Nanobody against a histidine triad (HIT) family protein from Agitococcus: mutation log

Target, a HIT family protein from Agitococcus (possibly one domain of it): MPTIFEKIIAGQAPCHKIAETNLALAFLDIRPLSKGHTLVIPKRHSLDLLAIEQHDLFAVMDLAQQVAKRQMTVLAADGITVWQHNRKAGGQDVFHFHTHVIPRWNGKKLNRPAPLATQQELAALAQLLQF
Parent nanobody at the outset, numbered, like the target, sequentially along the chain: QVQLQESGGGLVQAGGSLRLSCKASGITFSSYPTTWYRQAPGKERELVALITTKGGTLTVDSVKGRFTISRDNVQNTVYLEMNNLKPEDTAVYYCNARRPGTEISYWGQGTQVTVSS

Backbone model:
Amino acid sequence: MPTIFEKIIAGQAPCHKIAETNLALAFLDIRPLSKGHTLVIPKRHSLDLLAIEQHDLFAVMDLAQQVAKRQMTVLAADGITVWQHNRKAGGQDVFHFHTHVIPRWNGKKLNRPAPLATQQELAALAQLLQF
Amino acid sequence: QVQLQESGGGLVQAGGSLRLSCKASGITFSSYPTTWYRQAPGKERELVALITTKGGTLTVDSVKGRFTISRDNVQNTVYLEMNNLKPEDTAVYYCNARRPGTEISYWGQGTQVTVSS
Repeated sequence: MPTIFEKIIAGQAPCHKIAETNLALAFLDIRPLSKGHTLVIPKRHSLDLLAIEQHDLFAVMDLAQQVAKRQMTVLAADGITVWQHNRKAGGQDVFHFHTHVIPRWNGKKLNRPAPLATQQELAALAQLLQF
Repeated sequence: QVQLQESGGGLVQAGGSLRLSCKASGITFSSYPTTWYRQAPGKERELVALITTKGGTLTVDSVKGRFTISRDNVQNTVYLEMNNLKPEDTAVYYCNARRPGTEISYWGQGTQVTVSS
């Protein structure tokens, strides 16, 4: 059964794209923990860190690094949190490997619970962050 | 040659209002997502508001409901309307225009806003 991420990769579901390489895709999380919260995924389906092939893992992490640098400059973030969860017990909620790149500001807590962002907010952030 | 020039800063009492302007030459703002940043003494620069090429806007939580970004395509000018100003809004405000999908951006020189209590 394809996840929502396979549908996004195939162009069958919308997303707010930040960047795309041969092997990886970066797009905004629709329930952001902070403004600019980005997901980075391999284009080939891999379940988790235990299953992902090295080529795909390196491509995802390389793109995640570029996204983080972009967030620091463009959003003037004070820091970056990178999370990656594996299996239900590890907190994984979509069974397609994905790395969260979350910009942080001093004195600001993450949005917990994270509400659904408006399409206007996501479109504006994507236009600023895309590369 | 691209130039951005901010204006409209000054000294204002808390609760007051100012409108900042950012006028461009060498680019057309309707083709460039545009951002206001601010930097207070001794602090890191922070994002305040942005306007997209299609006119969509976003403001950060600390100024939401008080600040409004807008664009006049005829005057090639982006504005920041600042209402209900607080001492913590005191900063140099910078305008930035970014070429979409690139690392290329242009900065203004900044305009000082000082809010006294």

Every structure described here is a computer model, and whether a mutation strengthens or weakens binding is likewise a calculated prediction that no experiment has confirmed.

1. Step 1 is E103D, in CDR3. It is predicted to be harmless, with computed binding about level, and the parent sequence stays as it is. In the parent, the binder's Glu103 forms a salt bridge with Arg70, on a helix of the target. Asp103 forms the same salt bridge. The likely reason for the level result is that both side chains carry the negative charge that Arg70 attracts, and the shorter one still reaches.

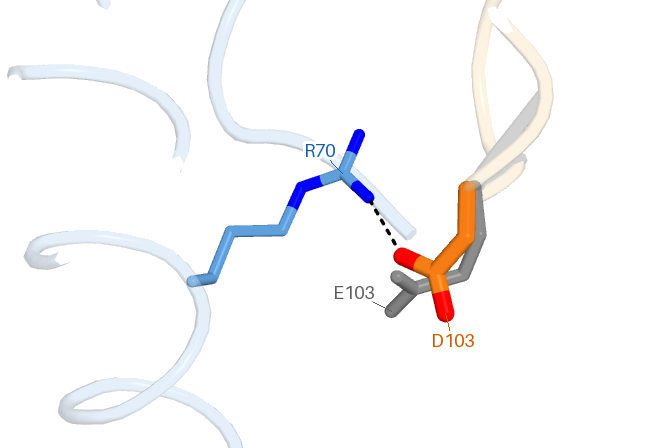
Close-up of E103D beside target residue Arg70, with the old side chain in gray, the new one in orange and the target in blue. These views use one predicted model apiece and draw its polar contacts as dashes; some don't hold up in repeat predictions, and the text doesn't count them.

2. Step 2 is F29L, in CDR1. Computed binding goes up, and Leu29 is carried into the parent sequence. Neither the old Phe nor the new Leu has a steady contact with the target, so the interface itself does not explain the gain. The swap replaces a large aromatic side chain with a smaller, still greasy one. An effect within the nanobody's own loop is possible, but the contacts cannot show it.

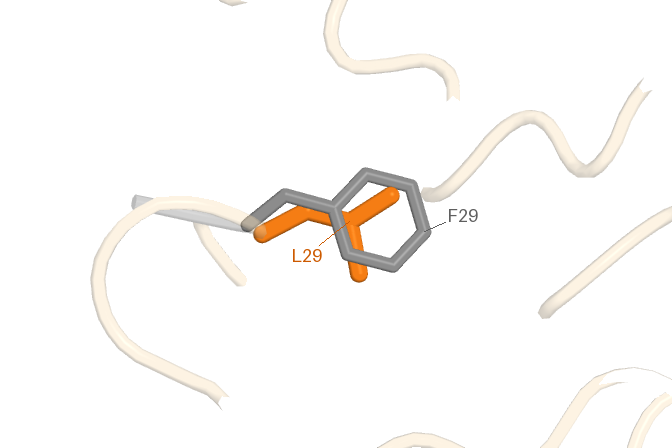
Close-up of F29L, with no target residue close enough to be drawn.

3. Step 3 is T52S, in CDR2. The mutation is predicted to be strongly harmful, and Thr52 stays. In the parent, Thr52 sits against Ala124 and Gln127 on a helix near the end of the target chain. Ser52 touches the same two residues, so the list of contacts does not account for so large a drop. What Ser lacks is one methyl group, and the slightly smaller surface it offers to Ala124 may be part of the cause.

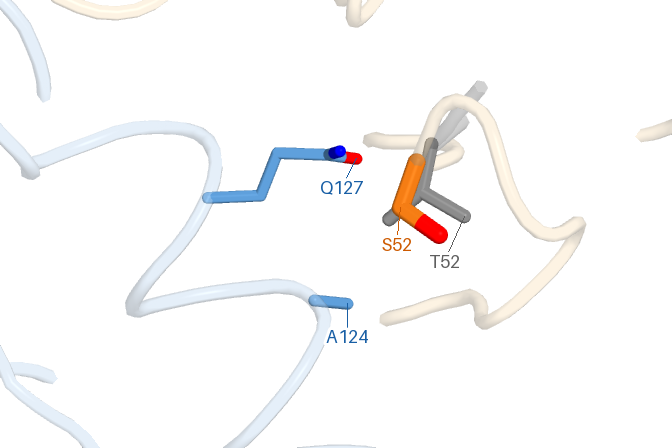
Close-up of T52S with target residues Ala124 and Gln127.

4. Step 4 joins two neighbors in CDR2, T57H + L58R. Together they make a far poorer predicted binder, and neither is kept. Thr57 has no steady contact in this parent, whereas Leu58 lies against the target's Lys35, Glu121 and Leu125. With His57 and Arg58 in place, the model no longer settles on a reliable binding arrangement, so no new contacts can be read. One plausible factor is that a charged Arg is a poor replacement for a greasy side chain resting on Leu125. The share due to His57 is unknown.

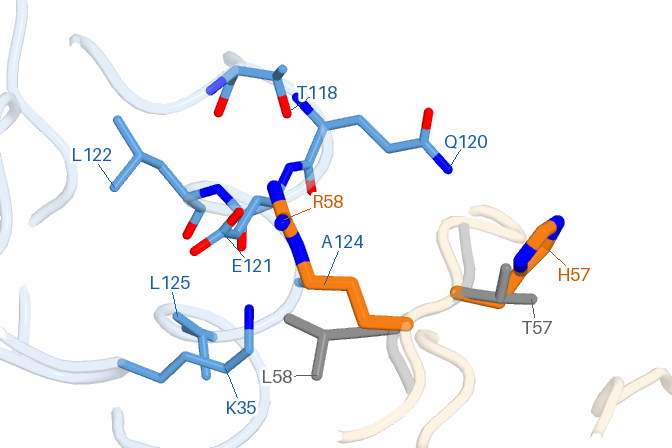
Close-up of T57H + L58R laid onto the earlier design's pose, with target residues Lys35, Thr118, Gln120, Glu121, Leu122, Ala124 and Leu125.

5. Step 5 is P100V, in CDR3. It is predicted to stabilize the complex, and Val100 joins Leu29 in the parent sequence. Pro100 only grazes Gln130, in a loop at the end of the target. Val100 rests firmly on both Gln127 and Gln130. Elsewhere, the binder's Thr35, in CDR1, now packs against the target's Leu128. The added contact probably explains the gain: Val is a compact, greasy side chain that covers more of this surface than Pro does.

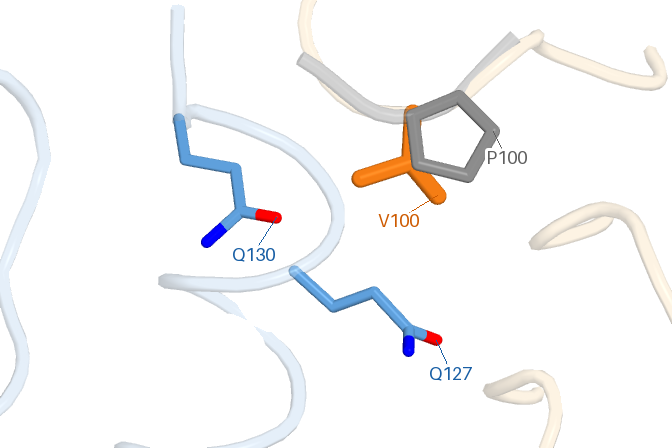
Close-up of P100V with target residues Gln127 and Gln130.

6. Step 6 is T102I, in CDR3. Computed binding goes down sharply, and Thr102 remains in the parent sequence. In the parent, the backbone of Thr102 makes a hydrogen bond to the target's Arg70. Ile102 loses that bond and is left with only a glancing touch on Arg70. Since the bond belongs to the backbone, the side chain presumably acts indirectly, perhaps because the bulkier, wholly greasy Ile shifts the loop.

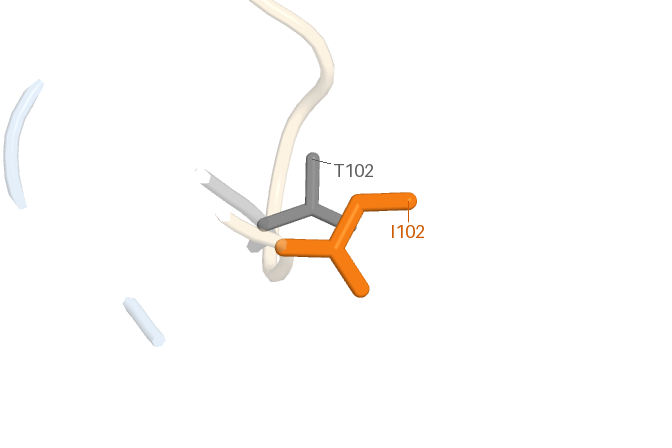
Close-up of T102I, with no target residue close enough to be drawn.

7. Step 7 pairs P33Q in CDR1 with R98M in CDR3. The pair is predicted to be very harmful, and the parent sequence is unchanged. Pro33 rests on the target's Gln127. Arg98 lies against Val74 but also close to Arg70, which carries the same positive charge. Met98 removes that clash of charges, yet the double mutant has no dependable modelled pose. Exchanging the nonpolar Pro for a polar Gln may cost packing, but the two mutations cannot be separated here.

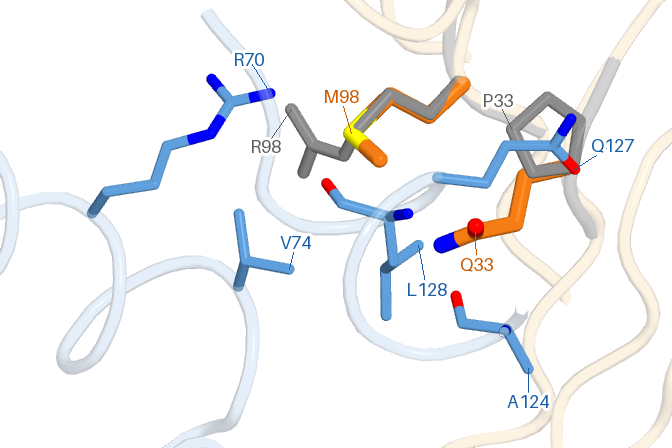
Close-up of P33Q + R98M laid onto the earlier design's pose, with target residues Arg70, Val74, Ala124, Gln127 and Leu128.

8. Step 8 combines L50Y and T59S, both in CDR2. This is a poorer predicted binder, and the parent keeps Leu50 and Thr59. Leu50 packs on the target's Ala124 and Leu128. Tyr50 does too, and its side chain adds a hydrogen bond to the backbone of Leu128. Thr59 merely grazes Lys35, and Ser59 has no steady contact. Meanwhile Thr35 loses its packing on Leu128, and Leu58 loses its packing on Glu121. The larger Tyr may crowd these neighbors, so that its new bond comes at their expense.

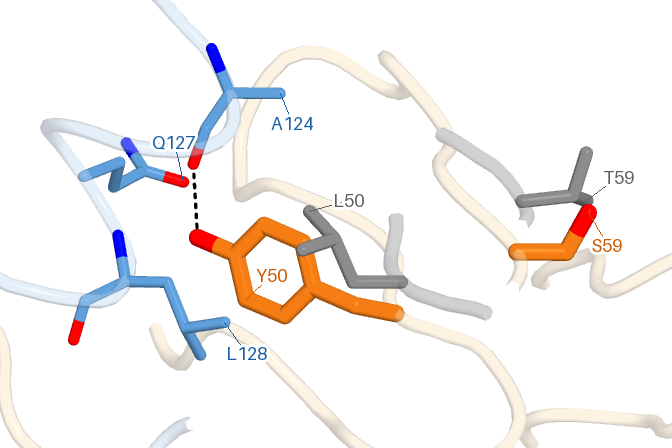
Close-up of L50Y + T59S with target residues Ala124, Gln127 and Leu128.

9. Step 9 is L58N + T59D, again in CDR2. Together they are predicted to destabilize the complex badly, and the parent sequence stands. Leu58 packs on the target's Glu121 and Leu125; Asn58 gives up both and makes a hydrogen bond to Lys35 instead. Residue 59 only brushes Lys35, whether it is Thr or Asp. Leu50 also loses its packing on Leu128. One polar bond seems a poor trade for greasy contact with Leu125, though Asp59 may contribute to the loss.

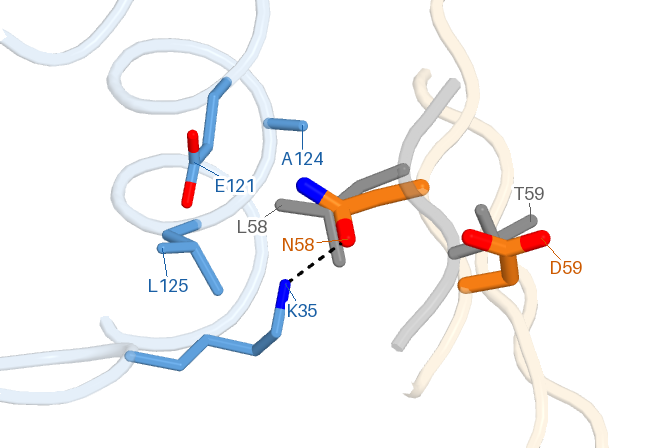
Close-up of L58N + T59D with target residues Lys35, Glu121, Ala124 and Leu125.

10. Step 10 is R98L + V100P, both in CDR3, the second of which restores the original Pro100. Computed binding goes down, and Arg98 and Val100 stay. Leu98 leaves Val74 and the neighborhood of Arg70 to pack on the target's Leu128. Pro100 has no steady contact, where Val100 packs on Gln127 and Gln130, and Thr35 again loses Leu128. Since Val100 does better than Pro100 when changed alone in step 5, its removal probably accounts for some of the loss; the effect of Leu98 stays open.

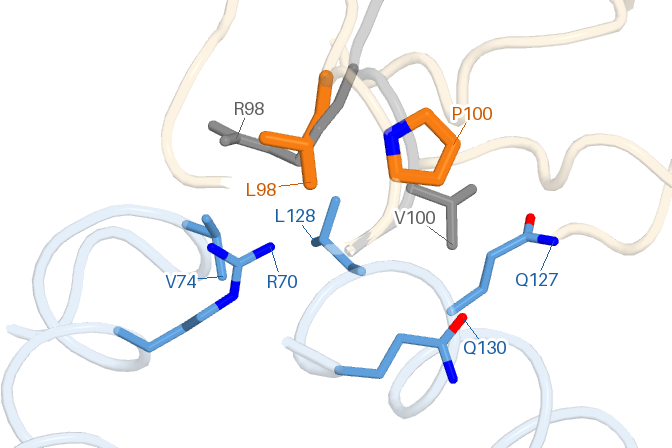
Close-up of R98L + V100P with target residues Arg70, Val74, Gln127, Leu128 and Gln130.

11. Step 11 joins P33T in CDR1 to G101S in CDR3. The double mutant is a much poorer predicted binder and is not carried forward. In the parent, Pro33 packs on the target's Gln127, while Gly101 lightly touches Arg70, Gln130 and Phe131. With Thr33 and Ser101, the model gives no trustworthy placement. Both new side chains are small but polar, and either could disturb a close fit. Nothing here shows which one matters more.

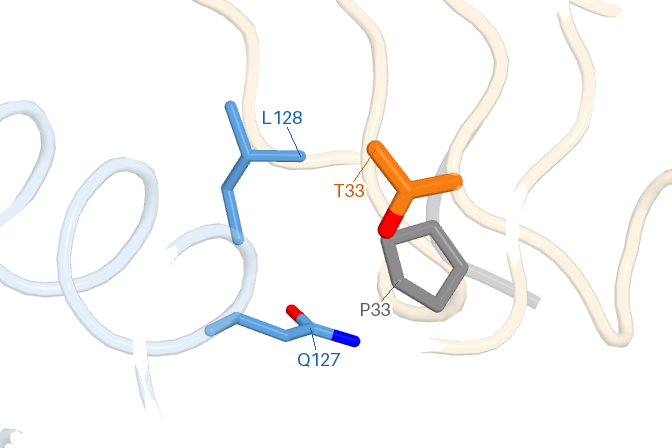
Close-up of P33T with target residues Gln127 and Leu128.

12. Step 12 is T52F, in CDR2. It is predicted to be severely harmful, and Thr52 stays in the parent sequence. Thr52 packs on the target's Ala124 and Gln127. Phe52 packs instead on Lys35, Leu75 and Leu128, and the whole nanobody sits differently on the target. The simplest reading is one of size: a large aromatic ring does not fit where Thr sits, so the original arrangement is lost even though the ring finds greasy partners.

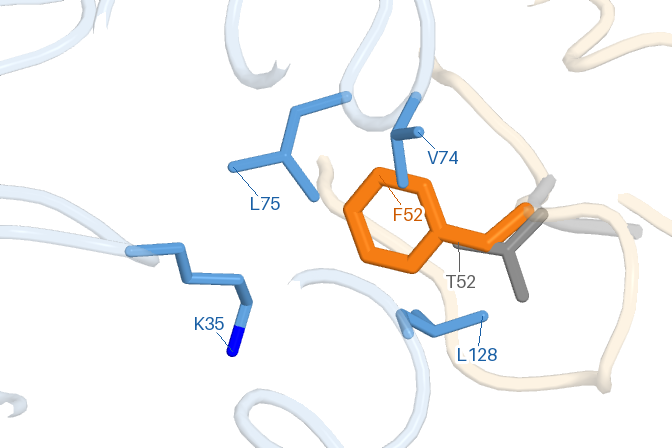
Close-up of T52F, with the old binder laid onto the new pose and target residues Lys35, Val74, Leu75 and Leu128.

13. Step 13 is T57G in CDR2 together with V100G in CDR3. Computed binding falls a long way, and the parent sequence is kept. Residue 57 makes the same backbone hydrogen bond to the target's Gln120 as Thr or as Gly. At position 100, Val packs on Gln127 and Gln130, while Gly barely reaches them. Thr102 also loses its backbone bond to Arg70. The contacts point toward the missing Val side chain, but they do not clear Gly57.

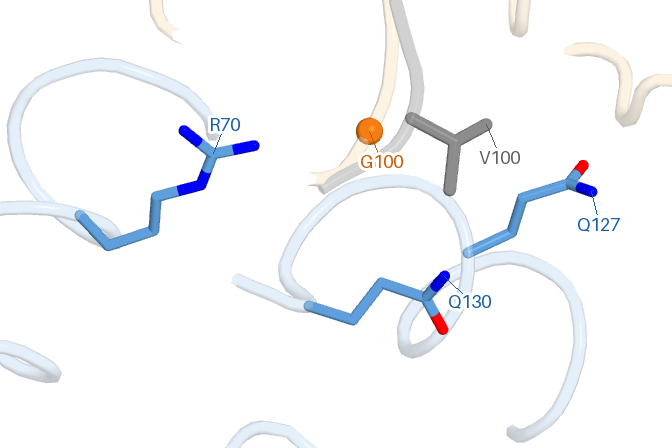
Close-up of V100G with target residues Arg70, Gln127 and Gln130.

14. Step 14 is G101Y, in CDR3. The mutation makes a poorer predicted binder, and Gly101 stays. Gly101 has only light touches with the target's Arg70, Gln130 and Phe131. Tyr101 packs on Gln130 and forms a hydrogen bond with it, which looks favorable taken alone. However, Val100 loses its own packing on Gln130. The bulky Tyr probably displaces its neighbor, and the new contacts do not make up for it.

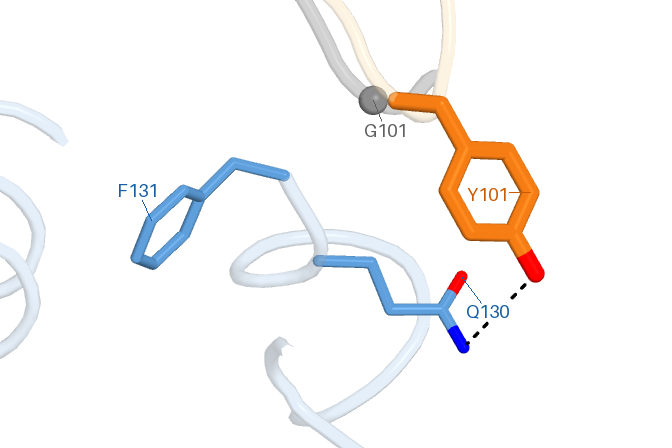
Close-up of G101Y with target residues Gln130 and Phe131.

15. Step 15 is T35R in CDR1 with G56S in CDR2. The combination is predicted to be highly destabilizing, and neither mutation enters the parent sequence. Thr35 packs on the target's Leu128, and Gly56 just touches Gln120. With both changed, the modelled pose cannot be relied on. A long, charged Arg is an unlikely match for the greasy Leu128, which may explain much of the failure, though Ser56 is not tested apart from it.

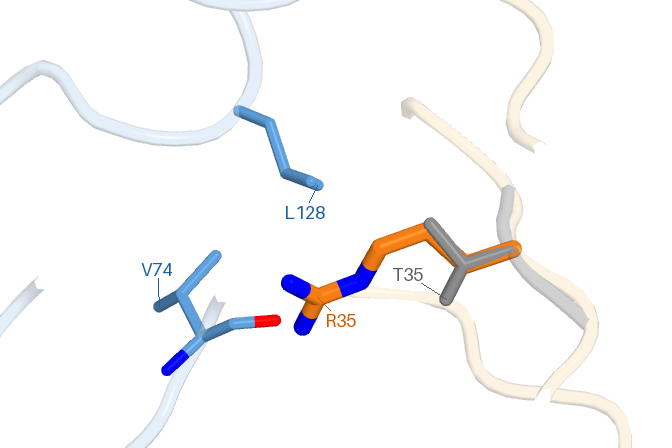
Close-up of T35R laid onto the earlier design's pose, with target residues Val74 and Leu128.

16. Step 16 is G56Q in CDR2 with E103D in CDR3. The pair is predicted to be helpful, and both are carried into the parent sequence. Gly56 barely touches the target's Gln120, while Gln56 packs against it. In this parent Glu103 only brushes Arg70, and Asp103 forms a salt bridge with it. Both changes add contact, so both may help. E103D alone is level in step 1, but on an earlier parent, so the gain cannot be assigned to Gln56 with certainty.

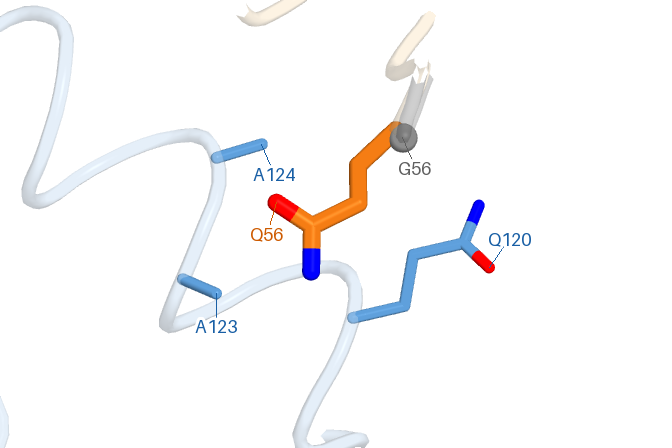
Close-up of G56Q with target residues Gln120, Ala123 and Ala124.

The best design overall is the product of step 16. It carries F29L, G56Q, P100V and E103D, and it is a far better predicted binder than the starting nanobody.

Final nanobody: QVQLQESGGGLVQAGGSLRLSCKASGITLSSYPTTWYRQAPGKERELVALITTKGQTLTVDSVKGRFTISRDNVQNTVYLEMNNLKPEDTAVYYCNARRVGTDISYWGQGTQVTVSS

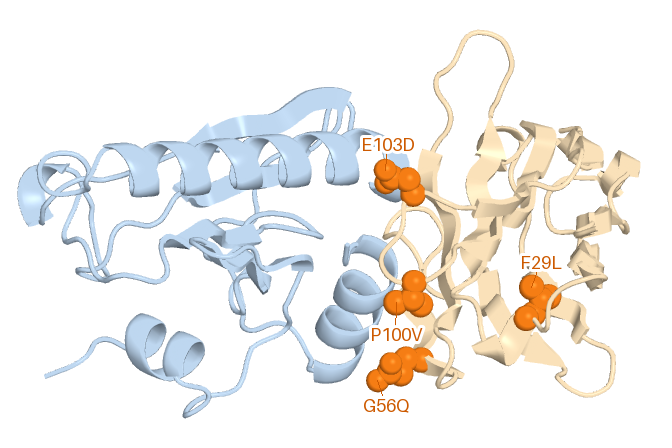
The whole final complex, with the target in pale blue, the binder in pale orange and the side chains that differ from the start as orange spheres.

What this target wants from a binder

The predictions favor a compact, mostly greasy surface laid against the target helix that holds Gln120 to Leu128, with a negative charge placed for Arg70. In CDR2, Leu50 and Leu58 cover Ala124, Leu125 and Leu128. Replacing either with a polar, charged or bulkier residue goes badly, though always alongside a second mutation. Thr52 is the most exacting position: changed alone, both the smaller Ser and the larger Phe are strongly disfavored. At position 56, Gln reaches Gln120 where Gly hardly does, but its benefit is seen only together with Asp103.

In CDR1, the models favor keeping Pro33 on Gln127 and a small Thr35 on Leu128; their replacements fail, again only in pairs. Leu29 is preferred to Phe29 for reasons the contacts do not reveal.

In CDR3, position 100 favors Val, which beats Pro when tested alone. Position 101 is best left as Gly, since Tyr costs more than it brings. Thr102 is worth keeping for its backbone bond to Arg70, and position 103 needs an acid, either Asp or Glu. Arg98 sits near the like-charged Arg70, yet neither Met nor Leu is tested there alone, so its value is unsettled.

The general caution is that a new hydrogen bond does not guarantee a better predicted binder. Tyr50, Asn58 and Tyr101 each gain one while packing is lost nearby, and each belongs to a design that scores as worse.